Designing a minibinder against a GCN5-related N-acetyltransferase

The binder covers a mixed surface on a GCN5-related N-acetyltransferase from Alphaproteobacteria. Part is an arginine-rich helix with its neighboring loops, and part is a set of strands where charged and hydrophobic side chains mingle.

Target sequence: MPRKHCRIEAASVGDAERLADIRVEAMRPSLEAVGRFDPVRARERFLGSFVAAETRIIKVEEGIAGFFVVRRRSDHFYLDHLHVSPAFQGQGLGRLVVEDLKVEAVSAGLPIRLMALNVSPANAFYLSCGFRFVSQDALDTIYIWAPGA

Starting binder, 94 residues: NLKPVTSEEIETLKSQALSAIRNYFKLPASMTDDEVERKAERLQDEYEDIERRFREHGHHHHMSDEDERNLAVLRRLGREMRRLHAELRARQAQ

Computed backbone of the complex, before any changes:
Amino acid sequence: MPRKHCRIEAASVGDAERLADIRVEAMRPSLEAVGRFDPVRARERFLGSFVAAETRIIKVEEGIAGFFVVRRRSDHFYLDHLHVSPAFQGQGLGRLVVEDLKVEAVSAGLPIRLMALNVSPANAFYLSCGFRFVSQDALDTIYIWAPGA
Amino acid sequence: NLKPVTSEEIETLKSQALSAIRNYFKLPASMTDDEVERKAERLQDEYEDIERRFREHGHHHHMSDEDERNLAVLRRLGREMRRLHAELRARQAQ
Repeated sequence: MPRKHCRIEAASVGDAERLADIRVEAMRPSLEAVGRFDPVRARERFLGSFVAAETRIIKVEEGIAGFFVVRRRSDHFYLDHLHVSPAFQGQGLGRLVVEDLKVEAVSAGLPIRLMALNVSPANAFYLSCGFRFVSQDALDTIYIWAPGA
Repeated sequence: NLKPVTSEEIETLKSQALSAIRNYFKLPASMTDDEVERKAERLQDEYEDIERRFREHGHHHHMSDEDERNLAVLRRLGREMRRLHAELRARQAQ
């Protein structure tokens, strides 16, 4: 039986529209839960901020399974938008991505920071990945993962 | 002639714009620029949803002058961030 292969590849400029669809679809349940789902606004915001050089695509042999945005700063990595499309959820792809990013963070000696909507299932996911609480307000929680913690 | 804006200059301009937003909305110094940018997007959505509700539900309840000013500040940031990201995309396409 062939093993399922997950690859992480750099995005190209031409990927923006397809990735916007993935993000809108992935965010729908969380944004609907707080009455803030506006698919046109969400799509336009993603397209307006898209930078292919910071965007990485999760590939499984049959196609694009998801994507994430990683920004390297002088004193941390910022993980923005880790989205796995519904068809590929439940297969541990998010965890594989986070573990790959942790290897990169260890090599750089830098922590990883991220922000999640409080109502999102992403909170439980990042906690299970060993991220720890930094701060929270009415809508968002900030998490950090540091090498050697 | 005008010289191209470098990637470093774009990051500096983003940092300056976000610093102005941090000061205007009194966001914590501990938030990073990425987190400030994300929070500014949350705030803009909140004000836009308020604006929509007033438009849909009556002439007697307009947004306050303060809310209108806050939304204008956030929209200006949004336009600047989109412009800077478009410049980054143009550089990557070369």

The binder's second helix supplies most of the contacts, and its third reaches the end of the target helix. Every structure and outcome here is predicted, and none is measured. Each round mutates the current lead, initially the starting binder.

Round 1. The mutations are R38L, R82Q and Q92M. Binder Arg38 pairs with target Asp80 and rests on Met115, close to the like-charged Arg71. In the binder's third helix, Arg82 and Gln92 only graze the target. The predicted effect on binding is neutral, and the lead stays. Leu38 keeps the contact with target Met115, Gln82 makes no steady contact, and Met92 settles against target Val51. Losing a salt bridge may be offset by losing a repulsion.

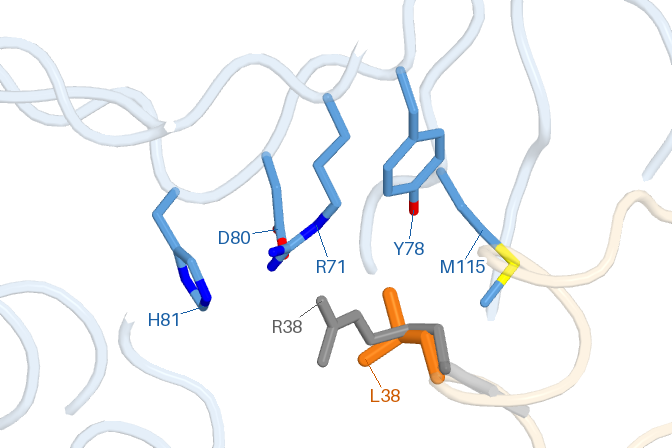
R38L near target Arg71, Asp80 and Met115, with the old side chain gray, the new one orange and target residues blue. Each close-up shows one of several predicted models, with close polar atoms joined by dashes; some don't hold up in repeat predictions, and the text doesn't count them.

Round 2. Next come D34G, D45P and H85E. Binder Asp34 pairs with target Arg73 and touches Tyr78, binder Asp45 bridges target Arg41 and Arg45, and binder His85 rests on target Ser49. Against the current lead, the computed outcome is a large loss. No reliable bound arrangement emerges. Glycine and proline both tend to destabilize helices, and here they also remove acids that face arginines, so either could be responsible.

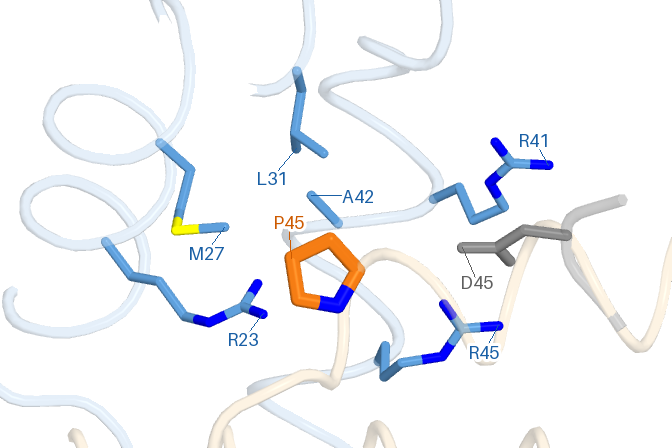
D45P, overlaid on the lead's pose, near target Arg41 and Arg45.

Round 3. This round combines E35D, R38D and L88V. Binder Glu35 lies on target Tyr78 and Ile142 and pairs with Arg113, binder Arg38 pairs with target Asp80, and binder Leu88 touches target Val51. So mutated, the binder is expected to bind far less strongly. Its position on the target becomes uncertain. Plausibly, the new Asp38 repels target Asp80, while the other shortened side chains reach their partners poorly.

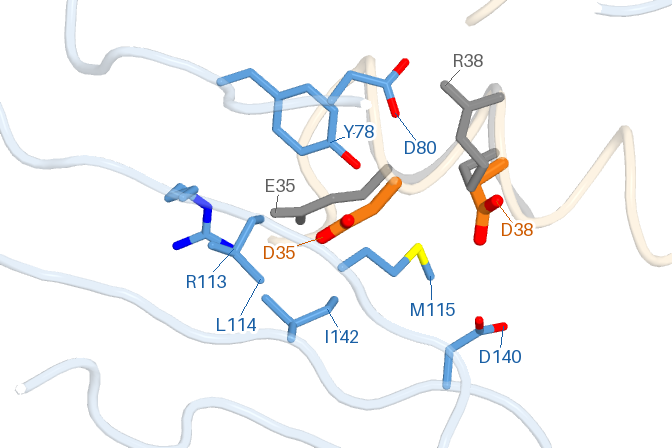
R38D and E35D, overlaid on the lead's pose, near target Tyr78, Asp80 and Arg113.

Round 4. The mutations are M31K, E41A and E48D. Met31, in a binder loop, brushes target Ile142. On the second helix, Glu41 lies against target Arg45 and Glu48 pairs with target Arg41. The modelled effect is strongly negative. Lys31 only skims target Asp137 and Ile142, Ala41 still touches target Arg45, and Asp48 loses the salt bridge. Less negative charge facing the target's arginines may explain the drop.

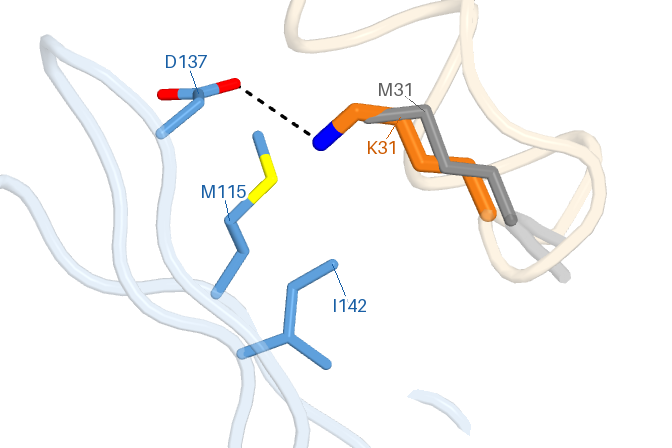
M31K beside target Met115, Asp137 and Ile142.

Round 5. Here E48D joins D49E and R82Q. Binder Glu48 and Asp49 both pair with target Arg41, while binder Arg82 grazes target Gly48. Relative to the current lead, the predicted outcome is a wash, so nothing is carried forward. This time Asp48 keeps its salt bridge, Glu49 lies against target Arg36 instead, and Gln82 has no steady partner. With charge preserved, this patch seems to tolerate some rearrangement, and E48D alone probably does not explain round 4.

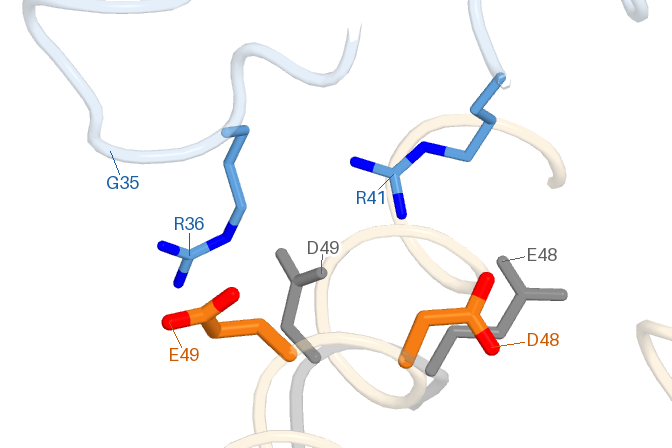
D49E and E48D near target Arg36 and Arg41.

Round 6. Now consider R38F, E41L and E46K. Binder Arg38 sits among target Arg71, Asp80 and Met115, binder Glu41 touches target Arg45, and binder Glu46 lightly meets target Arg36. This variant is predicted to bind less strongly. Phe38 rests on target Met115 and Leu41 on target Arg45, while Lys46 finds no lasting contact. Removing acids and adding a lysine probably suits this basic surface poorly.

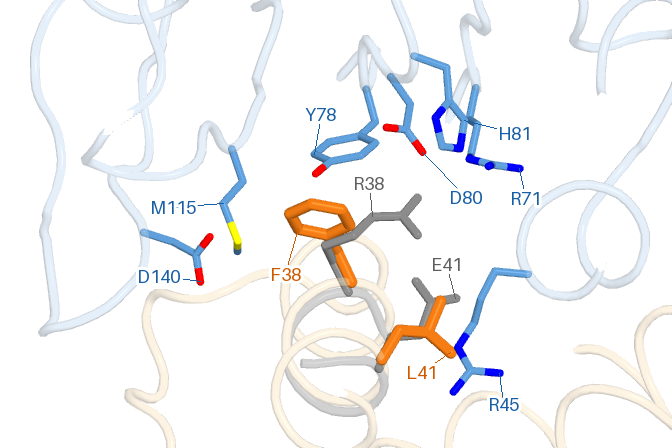
R38F and E41L near target Arg45, Asp80 and Met115.

Round 7. The mutations are E35D, E48D and H85N. Binder Glu35 contacts target Tyr78, Arg113 and Ile142, binder Glu48 pairs with target Arg41, and binder His85 touches target Ser49. The computed effect is negative. Asp35 retains its partners and hydrogen-bonds to target Tyr78, but Asp48 and Asn85 hardly reach the target. Binder Asp49 also loses its bridge to target Arg41, so a looser hold on the target helix is a likely cause.

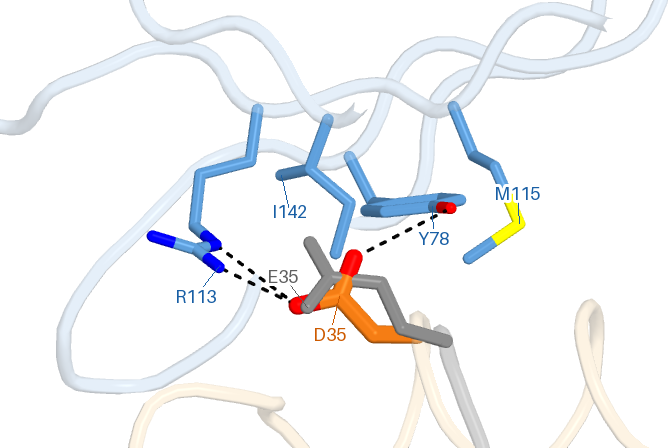
E35D among target Tyr78, Arg113 and Ile142.

Round 8. This round pairs R38Q with E41D. Binder Arg38 bridges to target Asp80 and touches Met115 but sits near Arg71, and binder Glu41 touches target Arg45 without a salt bridge. The predicted outcome is a gain, and this variant becomes the current lead. Gln38 stays against target Met115 and hydrogen-bonds to its backbone and to Tyr78. Asp41 forms a salt bridge with target Arg45, and binder Asp34 gains one with target Arg71. A neutral amide plausibly suits a site flanked by both charges, though the two mutations cannot be credited separately.

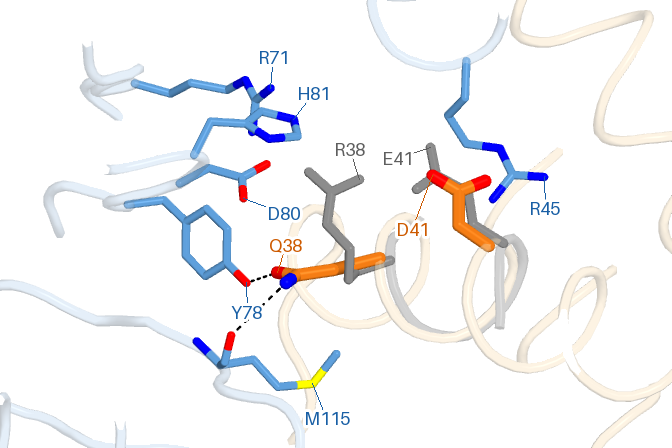
R38Q and E41D near target Arg45, Tyr78 and Met115.

Round 9. Next are M31E, E35Y and E48Q. In the current lead, Met31 rests on target Ile142, Glu35 pairs with target Arg113 while touching Tyr78, Met115 and Ile142, and Glu48 pairs with target Arg41. The variant is expected to bind much less strongly. Glu31 scarcely reaches target Ile142, Tyr35 keeps only the contacts with target Met115 and Ile142, and Gln48 offers target Arg41 just a hydrogen bond. Binder Gln38 also loses its bond to the target backbone. The lost charge pairs probably matter.

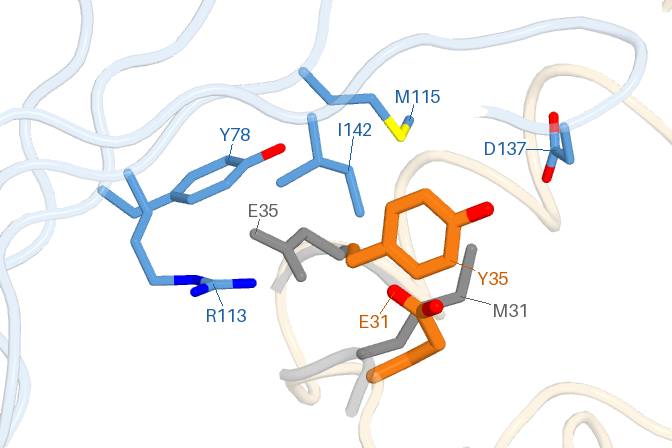
E35Y and M31E near target Tyr78, Arg113 and Ile142.

Round 10. The mutations are Q38W and K39M. Binder Gln38 hydrogen-bonds to target Tyr78 and the Met115 backbone, and binder Lys39 pairs with target Asp137 and Asp140. The modelled effect is sharply negative. The binder has no dependable placement. Tryptophan may be too bulky here, and methionine cannot balance the target's aspartates.

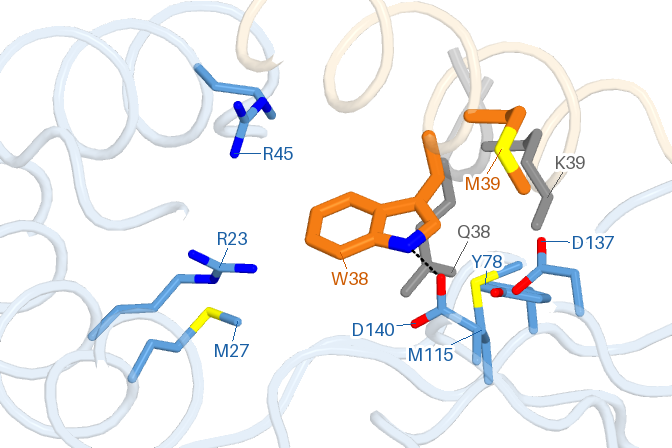
Q38W and K39M, shown with target Tyr78, Met115, Asp137 and Asp140.

Round 11. This round tries M31W and R89V. Binder Met31 touches target Ile142, and binder Arg89 hydrogen-bonds to the backbone of target Leu47, Gly48 and Phe50. Against the current lead, the computed outcome is a loss. Trp31 spreads over target Met115, Asp137 and Ile142 and hydrogen-bonds to Ser135, while Val89 merely touches target Val51. Arginine suits the exposed carbonyls at a helix end, and losing those bonds may outweigh the tryptophan's added contact.

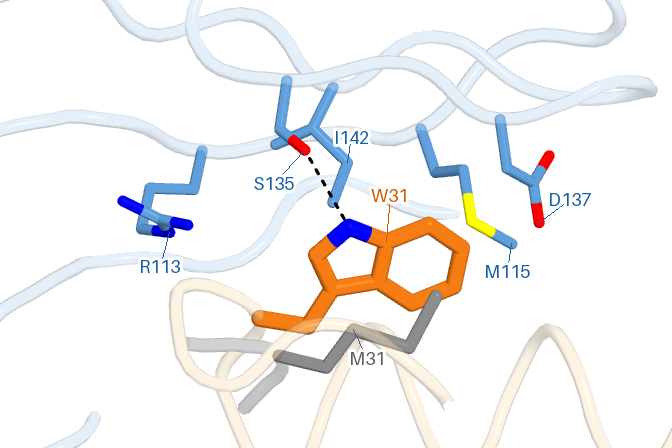
M31W near target Met115, Ser135, Asp137 and Ile142.

Round 12. The mutations are K39P, D41E and H85Y. Binder Lys39 bridges target Asp137 and Asp140, binder Asp41 pairs with target Arg45, and binder His85 rests on target Ser49. The variant is predicted to bind far less strongly. No trustworthy complex results. Proline is the main suspect, since it removes the lysine's charge and can distort the binder's second helix.

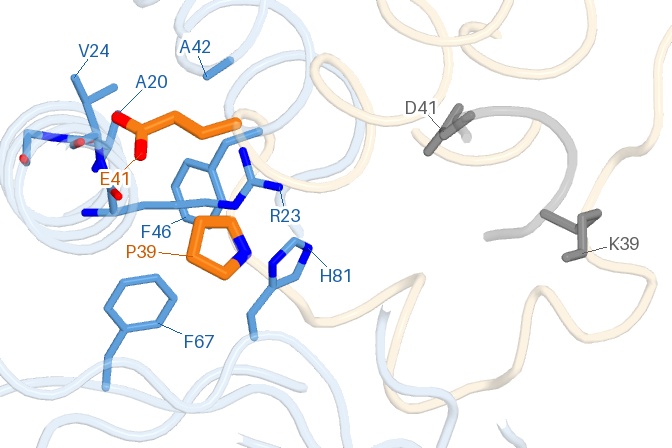
K39P and D41E, overlaid on the lead's pose, with target Arg23, Phe46 and His81 among those drawn.

Round 13. Now come R42L and E48V. Binder Arg42 lies on target Leu117 and pairs with Asp140, and binder Glu48 pairs with target Arg41. The expected effect is negative. Leu42 and Val48 touch the same residues, but the salt bridges vanish, as does the one between binder Asp49 and target Arg36. Hydrophobic contact apparently cannot replace polar pairing at one or both sites.

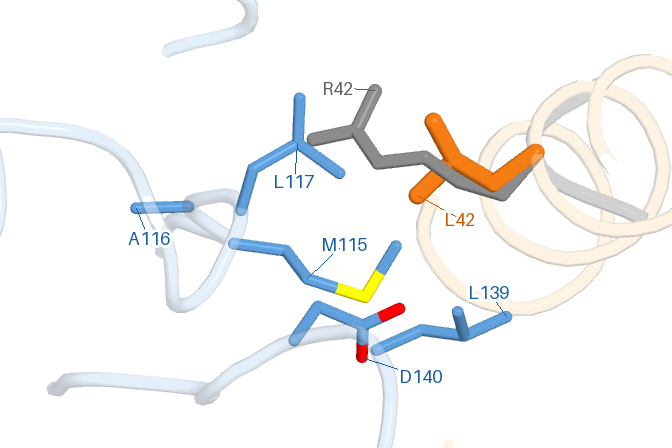
R42L beside target Leu117, Leu139 and Asp140.

Round 14. This round pairs M31N with D34E. Binder Met31 rests on target Ile142, and binder Asp34 bridges target Arg71 and Arg73 while touching Tyr78. Compared with the current lead, the predicted outcome is a loss. Asn31 makes only faint contact with target Ile142. Glu34 keeps target Arg73 and Tyr78 and hydrogen-bonds to His76, but gives up Arg71. Binder Lys39 also loses its bridge to target Asp140. Either the thinner packing or the altered charge pairing could be responsible.

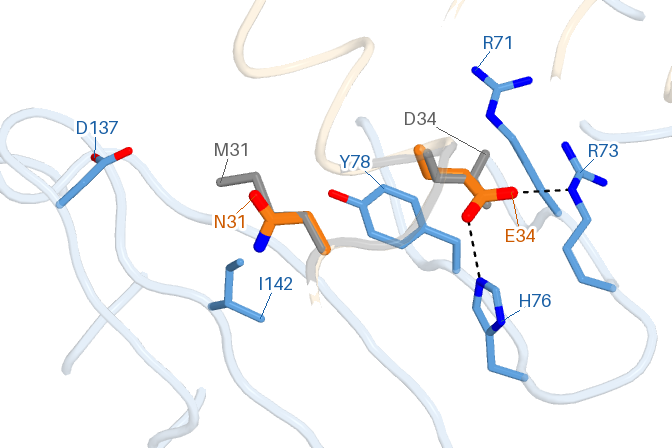
D34E and M31N near target Arg71, Arg73, His76 and Ile142.

Round 15. The mutations are R42H, R52E and H85Y. Binder Arg42 contacts target Leu117 and Asp140, binder Arg52 sits near the like-charged target Arg41, and binder His85 touches target Ser49. This variant is predicted to bind more strongly and becomes the current lead. His42 lies against target Leu117, Leu139 and Asp140, hydrogen-bonding to the aspartate as leucine could not. Glu52 has no steady contact, but the repulsion is gone. Tyr85 covers target Gly48, Ser49 and Val51, so it was probably not the problem in round 12. Any of the three may contribute.

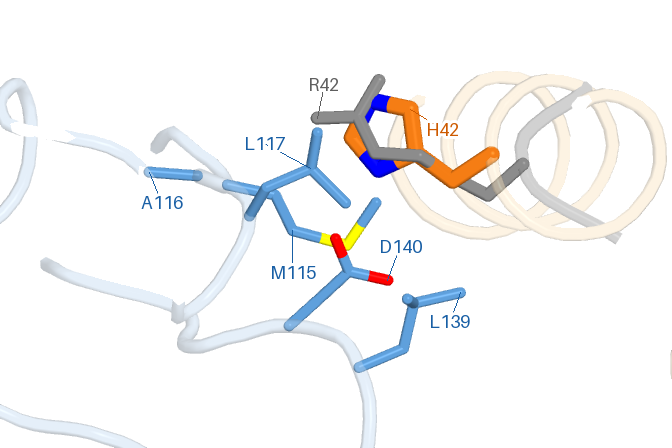
R42H beside target Leu117, Leu139 and Asp140.

The best design overall carries R38Q, E41D, R42H, R52E and H85Y. It is predicted to bind better than the starting binder, with a confidently modelled interface.

Final binder: NLKPVTSEEIETLKSQALSAIRNYFKLPASMTDDEVEQKADHLQDEYEDIEERFREHGHHHHMSDEDERNLAVLRRLGREMRRLYAELRARQAQ

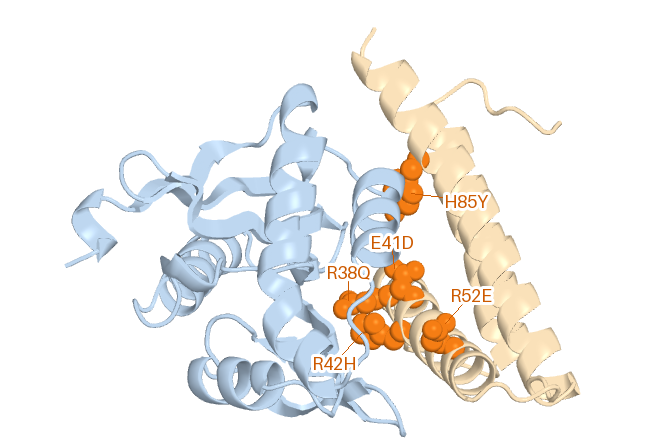
The final complex, with the target pale blue, the binder pale orange and the side chains that differ from the start as orange spheres.

The predictions favor a binder whose second helix presents acids to the target's arginines. Binder Asp34 meets target Arg71 and Arg73, binder Glu35 meets target Arg113, and acids at binder positions 41, 45, 48 and 49 face target Arg36, Arg41 and Arg45. Positive charge is favored locally, with binder Lys39 beside target Asp137 and Asp140, and binder Arg89 on the target backbone at the helix end.

Where the surface is mixed, the predictions favor side chains that both pack and hydrogen-bond, such as glutamine at binder position 38 and histidine at 42. Binder Met31, Tyr85 and Leu88 add packing around target Ile142 and Val51. They disfavor proline or glycine in the second helix, bulky aromatics or an acid at 38, and removing the acids that face arginines. Because every round changes several residues, these preferences remain inferences from combinations.